Mutating an antibody Fv against a DUF4139 domain-containing protein

The target is a DUF4139 domain-containing protein from Candidatus Hydrogenedentes bacterium ADurb.Bin179.

Target sequence: MRLTLGKAFDVVGDRTQDDYKALGPNSHESAFTIVVRNRKDTAIKVDVVEPMPGDWTVLEESSPHVKKDARTAIFTLDVPADGEVKLSYRVRVKS

Starting Fv, numbered sequentially along each chain: VH: EVQLVQSGAEVKKPGASVKVSCKASGYTFTSFAMYWVRQAPGQGLEWIGEIYTRYGYANFNEKFKSRATLTVDTSTSTAYLELSSLRSEDTAVYYCARLFYDSYWGQGTLVTVSS VL: DIQMTQSPSSLSASVGDRVTITCKASQNVYTTLAWFQQKPGKAPKGLIRSASSLLSGVPSRFSGSGSGTDFTLTISSLQPEDFATYYCQQSGEEPYTFGQGTKVEIK

Co-folded model of the target and the binder:
């Protein structure tokens, strides 16, 4: 998921799907890496808002998530001044 | 600093069982799967299985599925591999590893199976 | 099971040489391929994940490329500490199989 750029003009996110595994007709696993770059000269907190379909379970995560609702996970990252942070996670989804 | 520290070497007879421990520190144990890999002397690497530590879900190489058990103790941040019905071909160094995001490996545990 | 075949099985090279190691999968593994380095008596060390993503602390002379079934690890200028055995591993389908290894030796 891309970050909301309108609120963080010097913050850029790149999202890559690292893996996809079909587990059955109604279930799969996906893995993603999101790189968040901060061009500001001050450290910032960034909320990465990730859509989550169906019944989802985060199996692995490089930073903790909060379940906002049945369809949304939020990962909060601390991104240093002029720096970057990588978020990676694996989620299992059943529909 | 991430560390994976494994239990010491073991000598076993055929037919016995072995339980290898892997104590993790320096990261949130429940946020990452733990892999188990072995290497017979002079040979390459062989994946045994993985366990998602938060939920205890384990996946196995089918070769080991009937003899291997993966467990975790989240209160001590420790993962365990138990391998039963040992044979001489099970002689190997057994590694735990955290391979999601970055790569961290335990120091290895030599298990020798001999009569 | 997906078979991973590395080429060559061994090679001799000098410091400063460009070294290329290939890994072929018997079926499509997309980009779910990692490279590891192992020195005698030591645990493996991860170098690359997702075919081309360099792990933290790994020197930039290491690079990976490929997708699908054909993958390459390149060392642009071999250093004395790079003499080791290198393994690829796929994680696209269980069991997550390794290549047989490529031993890089001093010529």
């Amino acid at each position: 998921m891309r970050l909301t750029l309108g609120k963080a003009f010097d913050v850029v996110g790149d999202r890559t799907q690292d893996d996809y595994k079909a587990l059955g007709p109604n279930s799969h696993e996906s893995a993603f890496t999101i790189v968040v770059r901060n061009r500001k000269d001050t450290a910032i907190k960034v909320d990465v808002v990730e859509p989550m379909p169906g019944d989802w379970t985060v199996l692995e995560e490089s930073s903790p998530h909060v379940k906002k609702d049945a369809r949304t996970a939020i990962f909060t990252l601390d991104v240093p001044a002029d720096g970057e942070v990588k978020l990676s996670y694996r989620v299992r989804v059943k529909s | 600093e991430v560390q994976l520290v494994q239990s010491g070497a073991e000598v076993k007879k055929p037919g016995a069982s072995v339980k290898v421990s892997c104590k993790a520190s320096g990261y949130t144990f429940t946020s990452f799967a733990m892999y188990w890999v072995r290497q017979a002397p002079g040979q390459g690497l062989e994946w045994i299985g993985e366990i998602y530590t938060r939920y205890g879900y384990a996946n196995f190489n089918e070769k080991f599925k009937s003899r291997a058990t993966l467990t975790v103790d989240t209160s001590t941040s420790t993962a365990y591999l138990e391998l039963s019905s040992l044979r001489s071909e099970d002689t190997a160094v057994y590694y735990c590893a955290r391979l999601f995001y970055d790569s961290y490996w335990g120091q290895g545990t030599l298990v020798t199976v001999s009569s | 099971d997906i078979q991973m075949t590395q080429s060559p099985s061994s090679l001799s090279a000098s410091v400063g040489d460009r070294v290329t190691i290939t890994c072929k999968a018997s079926q499509n593994v997309y980009t779910t391929l990692a490279w590891f380095q192992q020195k005698p008596g030591k645990a493996p060390k991860g170098l690359i994940r997702s075919a081309s993503s360099l792990l933290s602390g790994v020197p930039s002379r290491f690079s990976g490329s490929g997708s699908g079934t054909d993958f390459t690890l390149t060392i642009s200028s071999l250093q004395p500490e790079d003499f080791a055995t290198y393994y690829c591993q796929q994680s696209g389908e269980e069991p997550y199989t390794f290549g047989q290894g490529t031993k890089v030796e001093i010529k």

Every structure and outcome here is a computed prediction, not a laboratory measurement.

1. Problem: VH R54 forms a salt bridge with target E61 and a hydrogen bond to the V58 backbone, while VH Y101 rests on target K86 and S88. True or false: VH R54L with VH Y101E changes predicted binding very little. Solution: False; it deteriorates sharply, and no reliable binding mode emerges. Leucine cannot make arginine's polar bonds, and a more negative binder probably suits this acidic patch poorly.

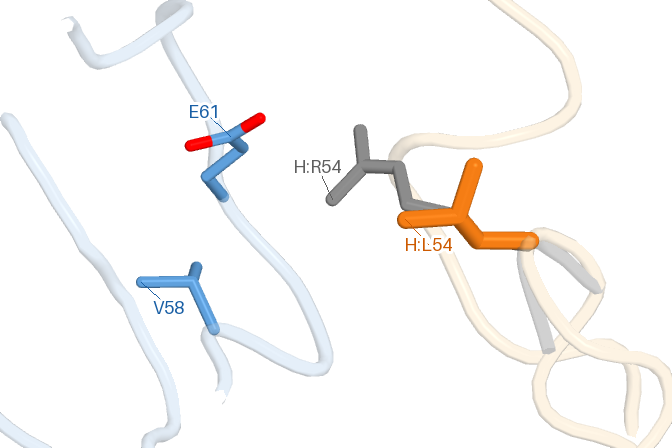
VH R54L overlaid on the parent's pose near target V58 and E61, with the old side chain gray, the new one orange and target residues blue. These views use one predicted model apiece and draw its polar contacts as dashes; some don't hold up in repeat predictions, and the text doesn't count them.

2. Problem: VH Y57 leans on target L59, and VL T32 grazes target D18 and D19. If the binder carried VH Y57F and VL T32E, would its predicted binding get stronger? Solution: No, it would weaken greatly. The candidate cannot be placed with confidence. Glutamate beside two aspartates may be repelled, although the missing tyrosine hydroxyl could also matter.

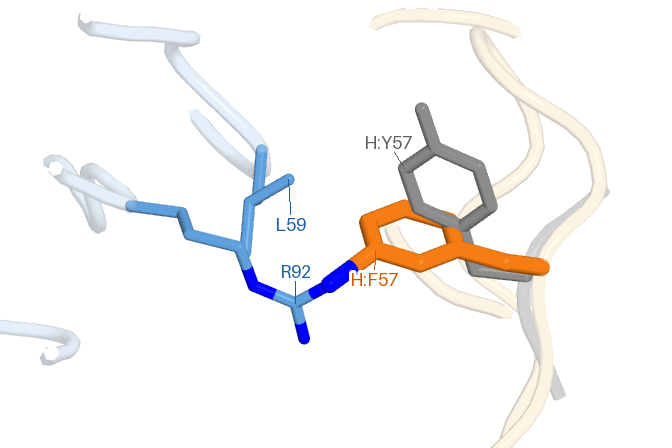
VH Y57F with target L59 and R92.

3. Problem: VH F100 lies against target E60, S88 and Y89, and VH Y101 against target K86 and S88. Does the candidate with VH F100D and Y101W retain less predicted affinity than the parent? Solution: Yes, far less, and its position is uncertain. Aspartate plausibly gives up packing while bringing a like charge toward target E60; tryptophan's share is unknown.

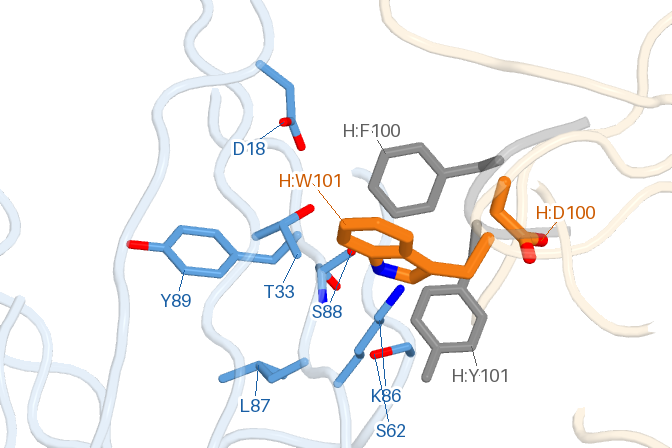
VH F100D and Y101W overlaid on the parent's pose near target K86, S88 and Y89.

4. Problem: VH F32 skims target E60, E61 and S62, while VH Y52 presses on target L59, E60 and R90. True or false: VH F32N with Y52M changes predicted binding very little. Solution: False; it falls steeply. VH N32 brushes target E60 and E61, VH M52 keeps only target L59, and VH R54 loses its bond to the target backbone. One or both rings may brace the neighboring loops.

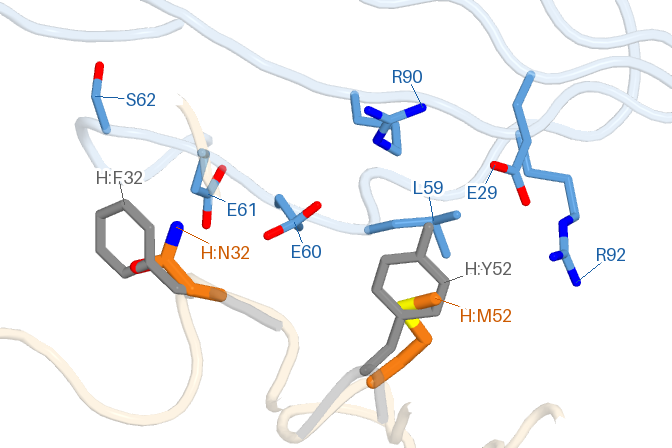
VH F32N and Y52M with target L59, E60, E61 and R90.

5. Problem: VH S31 pairs backbone to backbone with target E61, and the VL S91 backbone hydrogen-bonds to target K21. With VH S31Y and VL S91L, would predicted binding get stronger? Solution: No, it would stay about the same, so the starting design remains the parent. VH Y31 keeps the backbone bond and reaches target P64, while VL L91 only grazes target D19 and K21. Gain and loss may cancel.

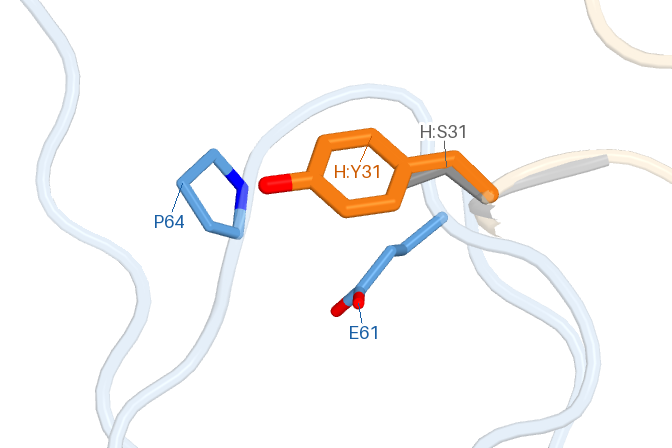
VH S31Y with target E61 and P64.

6. Problem: VH F100 and Y101 together cover target E60, K86, S88 and Y89. Does the candidate with VH F100L and Y101G retain less predicted affinity than the parent? Solution: No, it holds more and becomes the parent. VH L100 keeps phenylalanine's contacts and adds target E61, while VH G101 hardly meets the target. VH E50 gains a salt bridge with target K21, and VH Y35 a hydrogen bond to target R90, though a few other contacts go. A slimmer CDR-H3 may let surrounding residues settle against the target's strands.

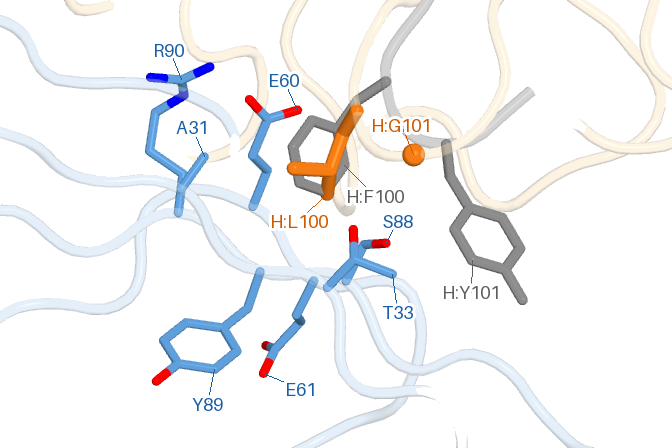
VH F100L and Y101G with target T33, E60, E61, S88 and Y89.

7. Problem: VH G101 lightly touches target T33 and S88, and VL Y96 rests on target K21. True or false: VH G101A with VL Y96F changes predicted binding very little. Solution: False; it deteriorates badly, leaving no dependable pose. The contacts do not explain so large an effect. Glycine's backbone freedom or a polar group near the lysine may matter.

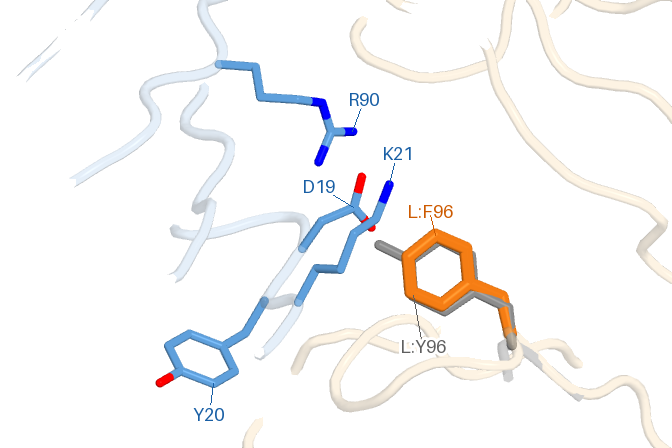
VL Y96F overlaid on the parent's pose near target D19, Y20, K21 and R90.

8. Problem: VH S31 bonds to the backbone of target E61, and VH F32 now sits on target S62. If the binder carried VH S31L and F32W, would predicted binding strengthen? Solution: No, it would become much weaker. The pose shifts, both new residues meet target P64, and the backbone bond disappears. Since position 31 has already accommodated tyrosine, bulk there alone seems an unlikely cause.

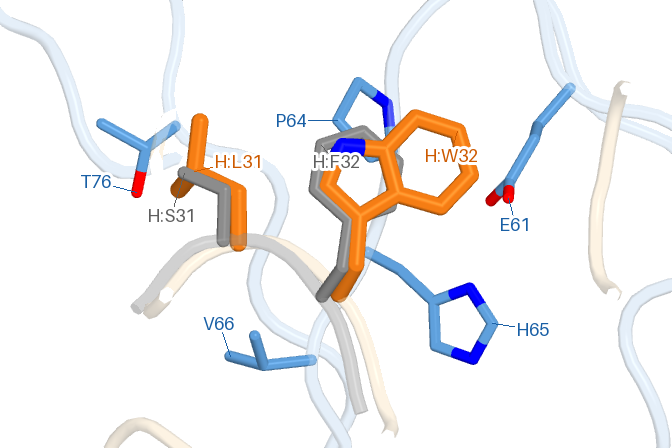
VH S31L and F32W near target E61, P64 and T76, with the parent overlaid on the candidate's pose.

9. Problem: VH F32 contacts target S62, and VL T32 lies against target D18 and D19. Does the candidate with VH F32N and VL T32I retain less predicted affinity? Solution: Yes, much less. VH N32 loses target S62, VL I32 meets target D19 and Y20, and VH Y52 lets go of target K21 and E29. Losing the ring, or placing a hydrophobic group beside aspartates, could be responsible.

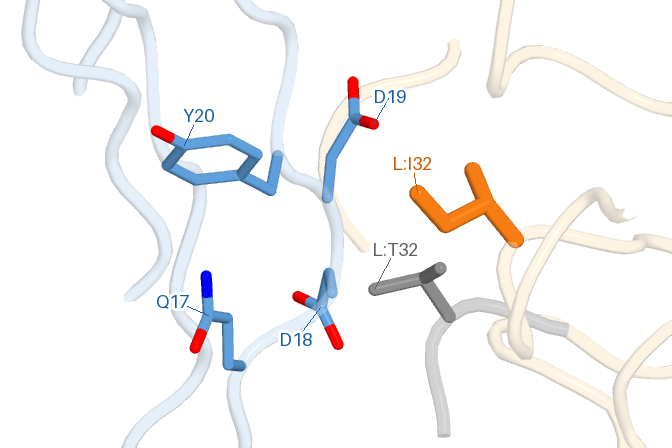
VL T32I with target D18, D19 and Y20.

10. Problem: VL S91 hydrogen-bonds with target D18, D19 and Y20, and VL Y96 leans on target K21. True or false: VL S91T with Y96E changes predicted binding very little. Solution: False; it improves, and this candidate becomes the parent. VL E96 adds a salt bridge with target K21, VL T91 keeps only the bond to target D19, and VL G92 gains a backbone pairing with target A22. Charge pairing is a likely contributor, but neither mutation is tested alone.

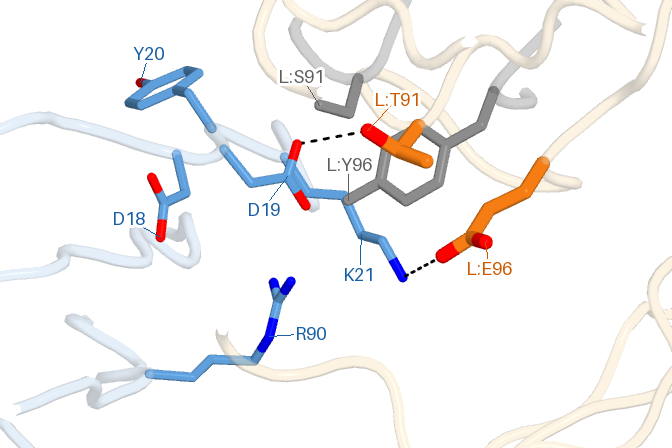
VL S91T and Y96E with target D18, D19, Y20 and K21.

11. Problem: VH F32 rests on target S62, and VL S56 hydrogen-bonds to target K86. Would VH F32G with VL S56A make predicted binding stronger? Solution: No, far weaker, with no trustworthy placement. Removing both a ring and a hydroxyl probably loosens two separate parts of the interface.

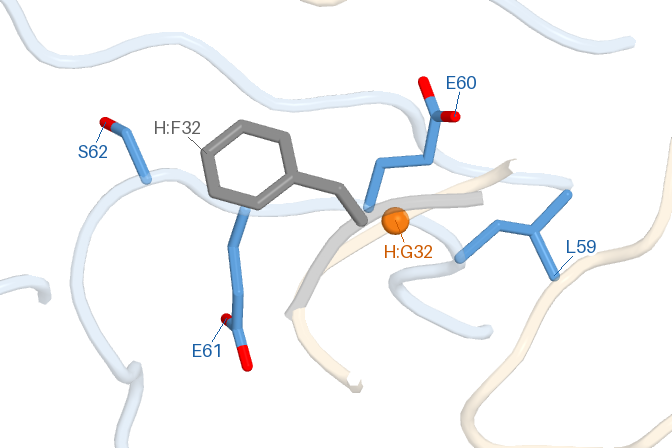
VH F32G with target E60, E61 and S62.

12. Problem: VH F32 touches target S62, and VH Y52 covers target L59. Does the candidate with VH F32V and Y52R retain less predicted affinity? Solution: Yes, far less. VH R52 forms salt bridges with target E29 and E60 but also approaches target R90 and R92. VH V32 misses target S62, and VH E50 loses target K21. Repulsion and lost contacts may outweigh the new bridges.

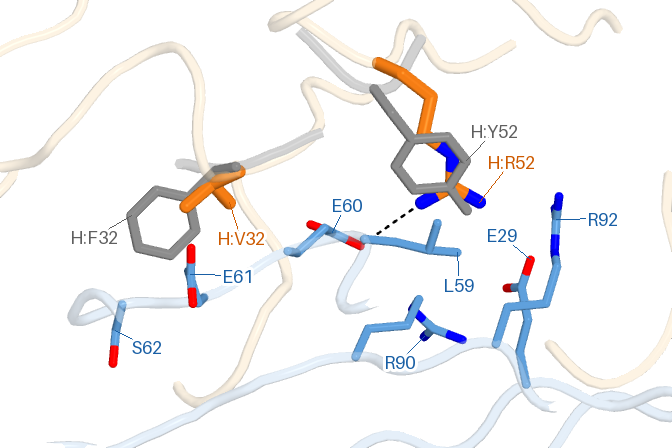
VH F32V and Y52R with target E29, E60, S62, R90 and R92.

13. Problem: VH Y52 lies on target L59, and VH L100 nestles among target E60, E61, S88 and Y89. True or false: VH Y52I with L100Y changes predicted binding very little. Solution: False; it drops sharply. VH I52 keeps target L59, and VH Y100 even bonds to the backbone of target Y89, but contacts with target Q17, S62 and K86 are lost elsewhere. The larger ring may change how the whole Fv sits, though isoleucine could share the blame.

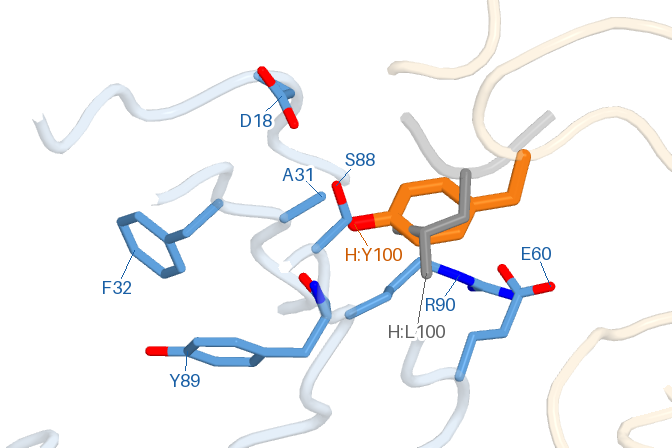
VH L100Y with target A31, E60, S88 and Y89.

14. Problem: VH G101 skims target D18, T33 and S88, and VL E94 forms a salt bridge with target K21. If the binder carried VH G101L and VL E94I, would predicted binding get stronger? Solution: No, it would weaken. VL I94 still touches target K21, without the charge pairing. VH L101 presses on target K86 and S88, while VH D102 and VL S56 lose their bonds to that lysine. The added packing apparently does not repay the polar losses.

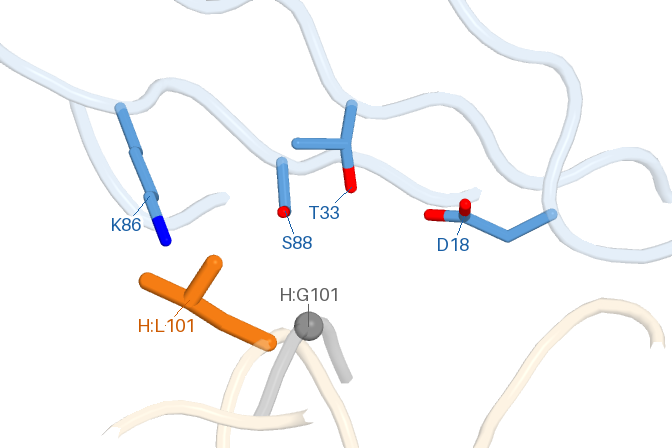
VH G101L with target D18, T33, K86 and S88.

15. Problem: VH L100 contacts target E60, E61, S88 and Y89, and VL G92 pairs with the backbone of target A22. Does the candidate with VH L100G and VL G92P retain less predicted affinity? Solution: Yes, much less, and no convincing complex forms. Glycine probably leaves a gap, while proline restricts the backbone and may disrupt the pairing.

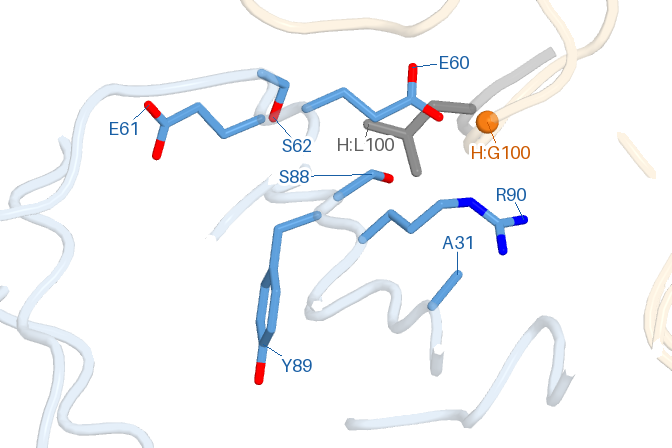
VH L100G overlaid on the parent's pose near target E60, E61, S88 and Y89.

16. Problem: VH Y57 now rests on target R92, and VL T32 on target Y20. True or false: VH Y57L with VL T32S changes predicted binding very little. Solution: False; it improves, and both mutations are kept. VL S32 hydrogen-bonds to the backbone of target Y20, while VH L57 scarcely reaches target R92. VL R49 gains a bond to target T33, and VH D102 loses its salt bridge with target K86. The new hydrogen bonds may explain the gain, although the mutations' effects cannot be separated.

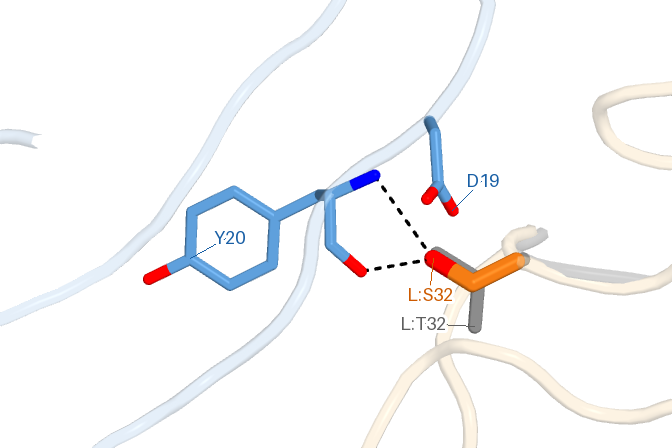
VL T32S with target D19 and Y20.

The best design carries VH Y57L, F100L and Y101G with VL T32S, S91T and Y96E. It is predicted to bind far better than the starting Fv, with a confidently modelled interface.

Final sequence: VH: EVQLVQSGAEVKKPGASVKVSCKASGYTFTSFAMYWVRQAPGQGLEWIGEIYTRYGLANFNEKFKSRATLTVDTSTSTAYLELSSLRSEDTAVYYCARLLGDSYWGQGTLVTVSS VL: DIQMTQSPSSLSASVGDRVTITCKASQNVYTSLAWFQQKPGKAPKGLIRSASSLLSGVPSRFSGSGSGTDFTLTISSLQPEDFATYYCQQTGEEPETFGQGTKVEIK

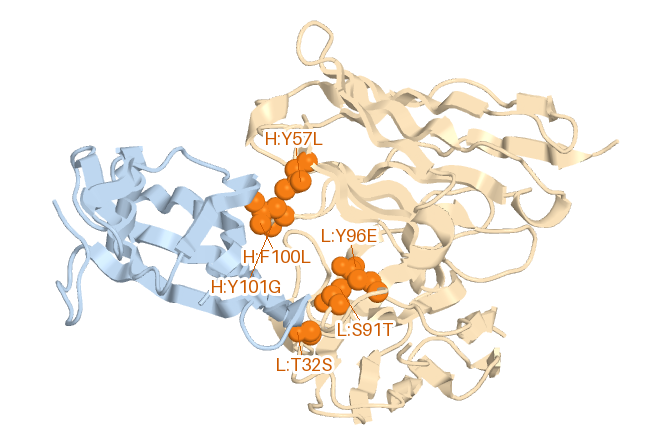
The final complex, with the target pale blue, the binder pale orange and side chains that differ from the start as orange spheres.

What does this target want from a binder? Because the mutations come in pairs, preferences at single positions are inferences. Along target T57 to S62, the predictions favor backbone hydrogen bonds from VH S31 and A33, aromatic rings at VH F32, Y52 and Y55, and the positive charge of VH R54 facing target E61. In CDR-H3, they favor a medium hydrophobic side chain, VH L100, against target E60, E61, S88 and Y89, followed by glycine.

Along target Q17 to A22, the predictions favor polar partners. Small hydroxyl residues at VL 32, 50 and 91 supply hydrogen bonds, VL G92 pairs with the backbone, and VL R49 meets target D18. Glutamates at VH 50, VL 94 and VL 96 surround target K21.

The predictions disfavor candidates that replace VH F32, Y52 or G101, put aspartate, glycine or tyrosine at VH 100, put glutamate or isoleucine at VL 32, or remove the charged partners of target K21 and E61. They also warn against judging a mutation by its own new contacts, since these can come with losses elsewhere in the interface.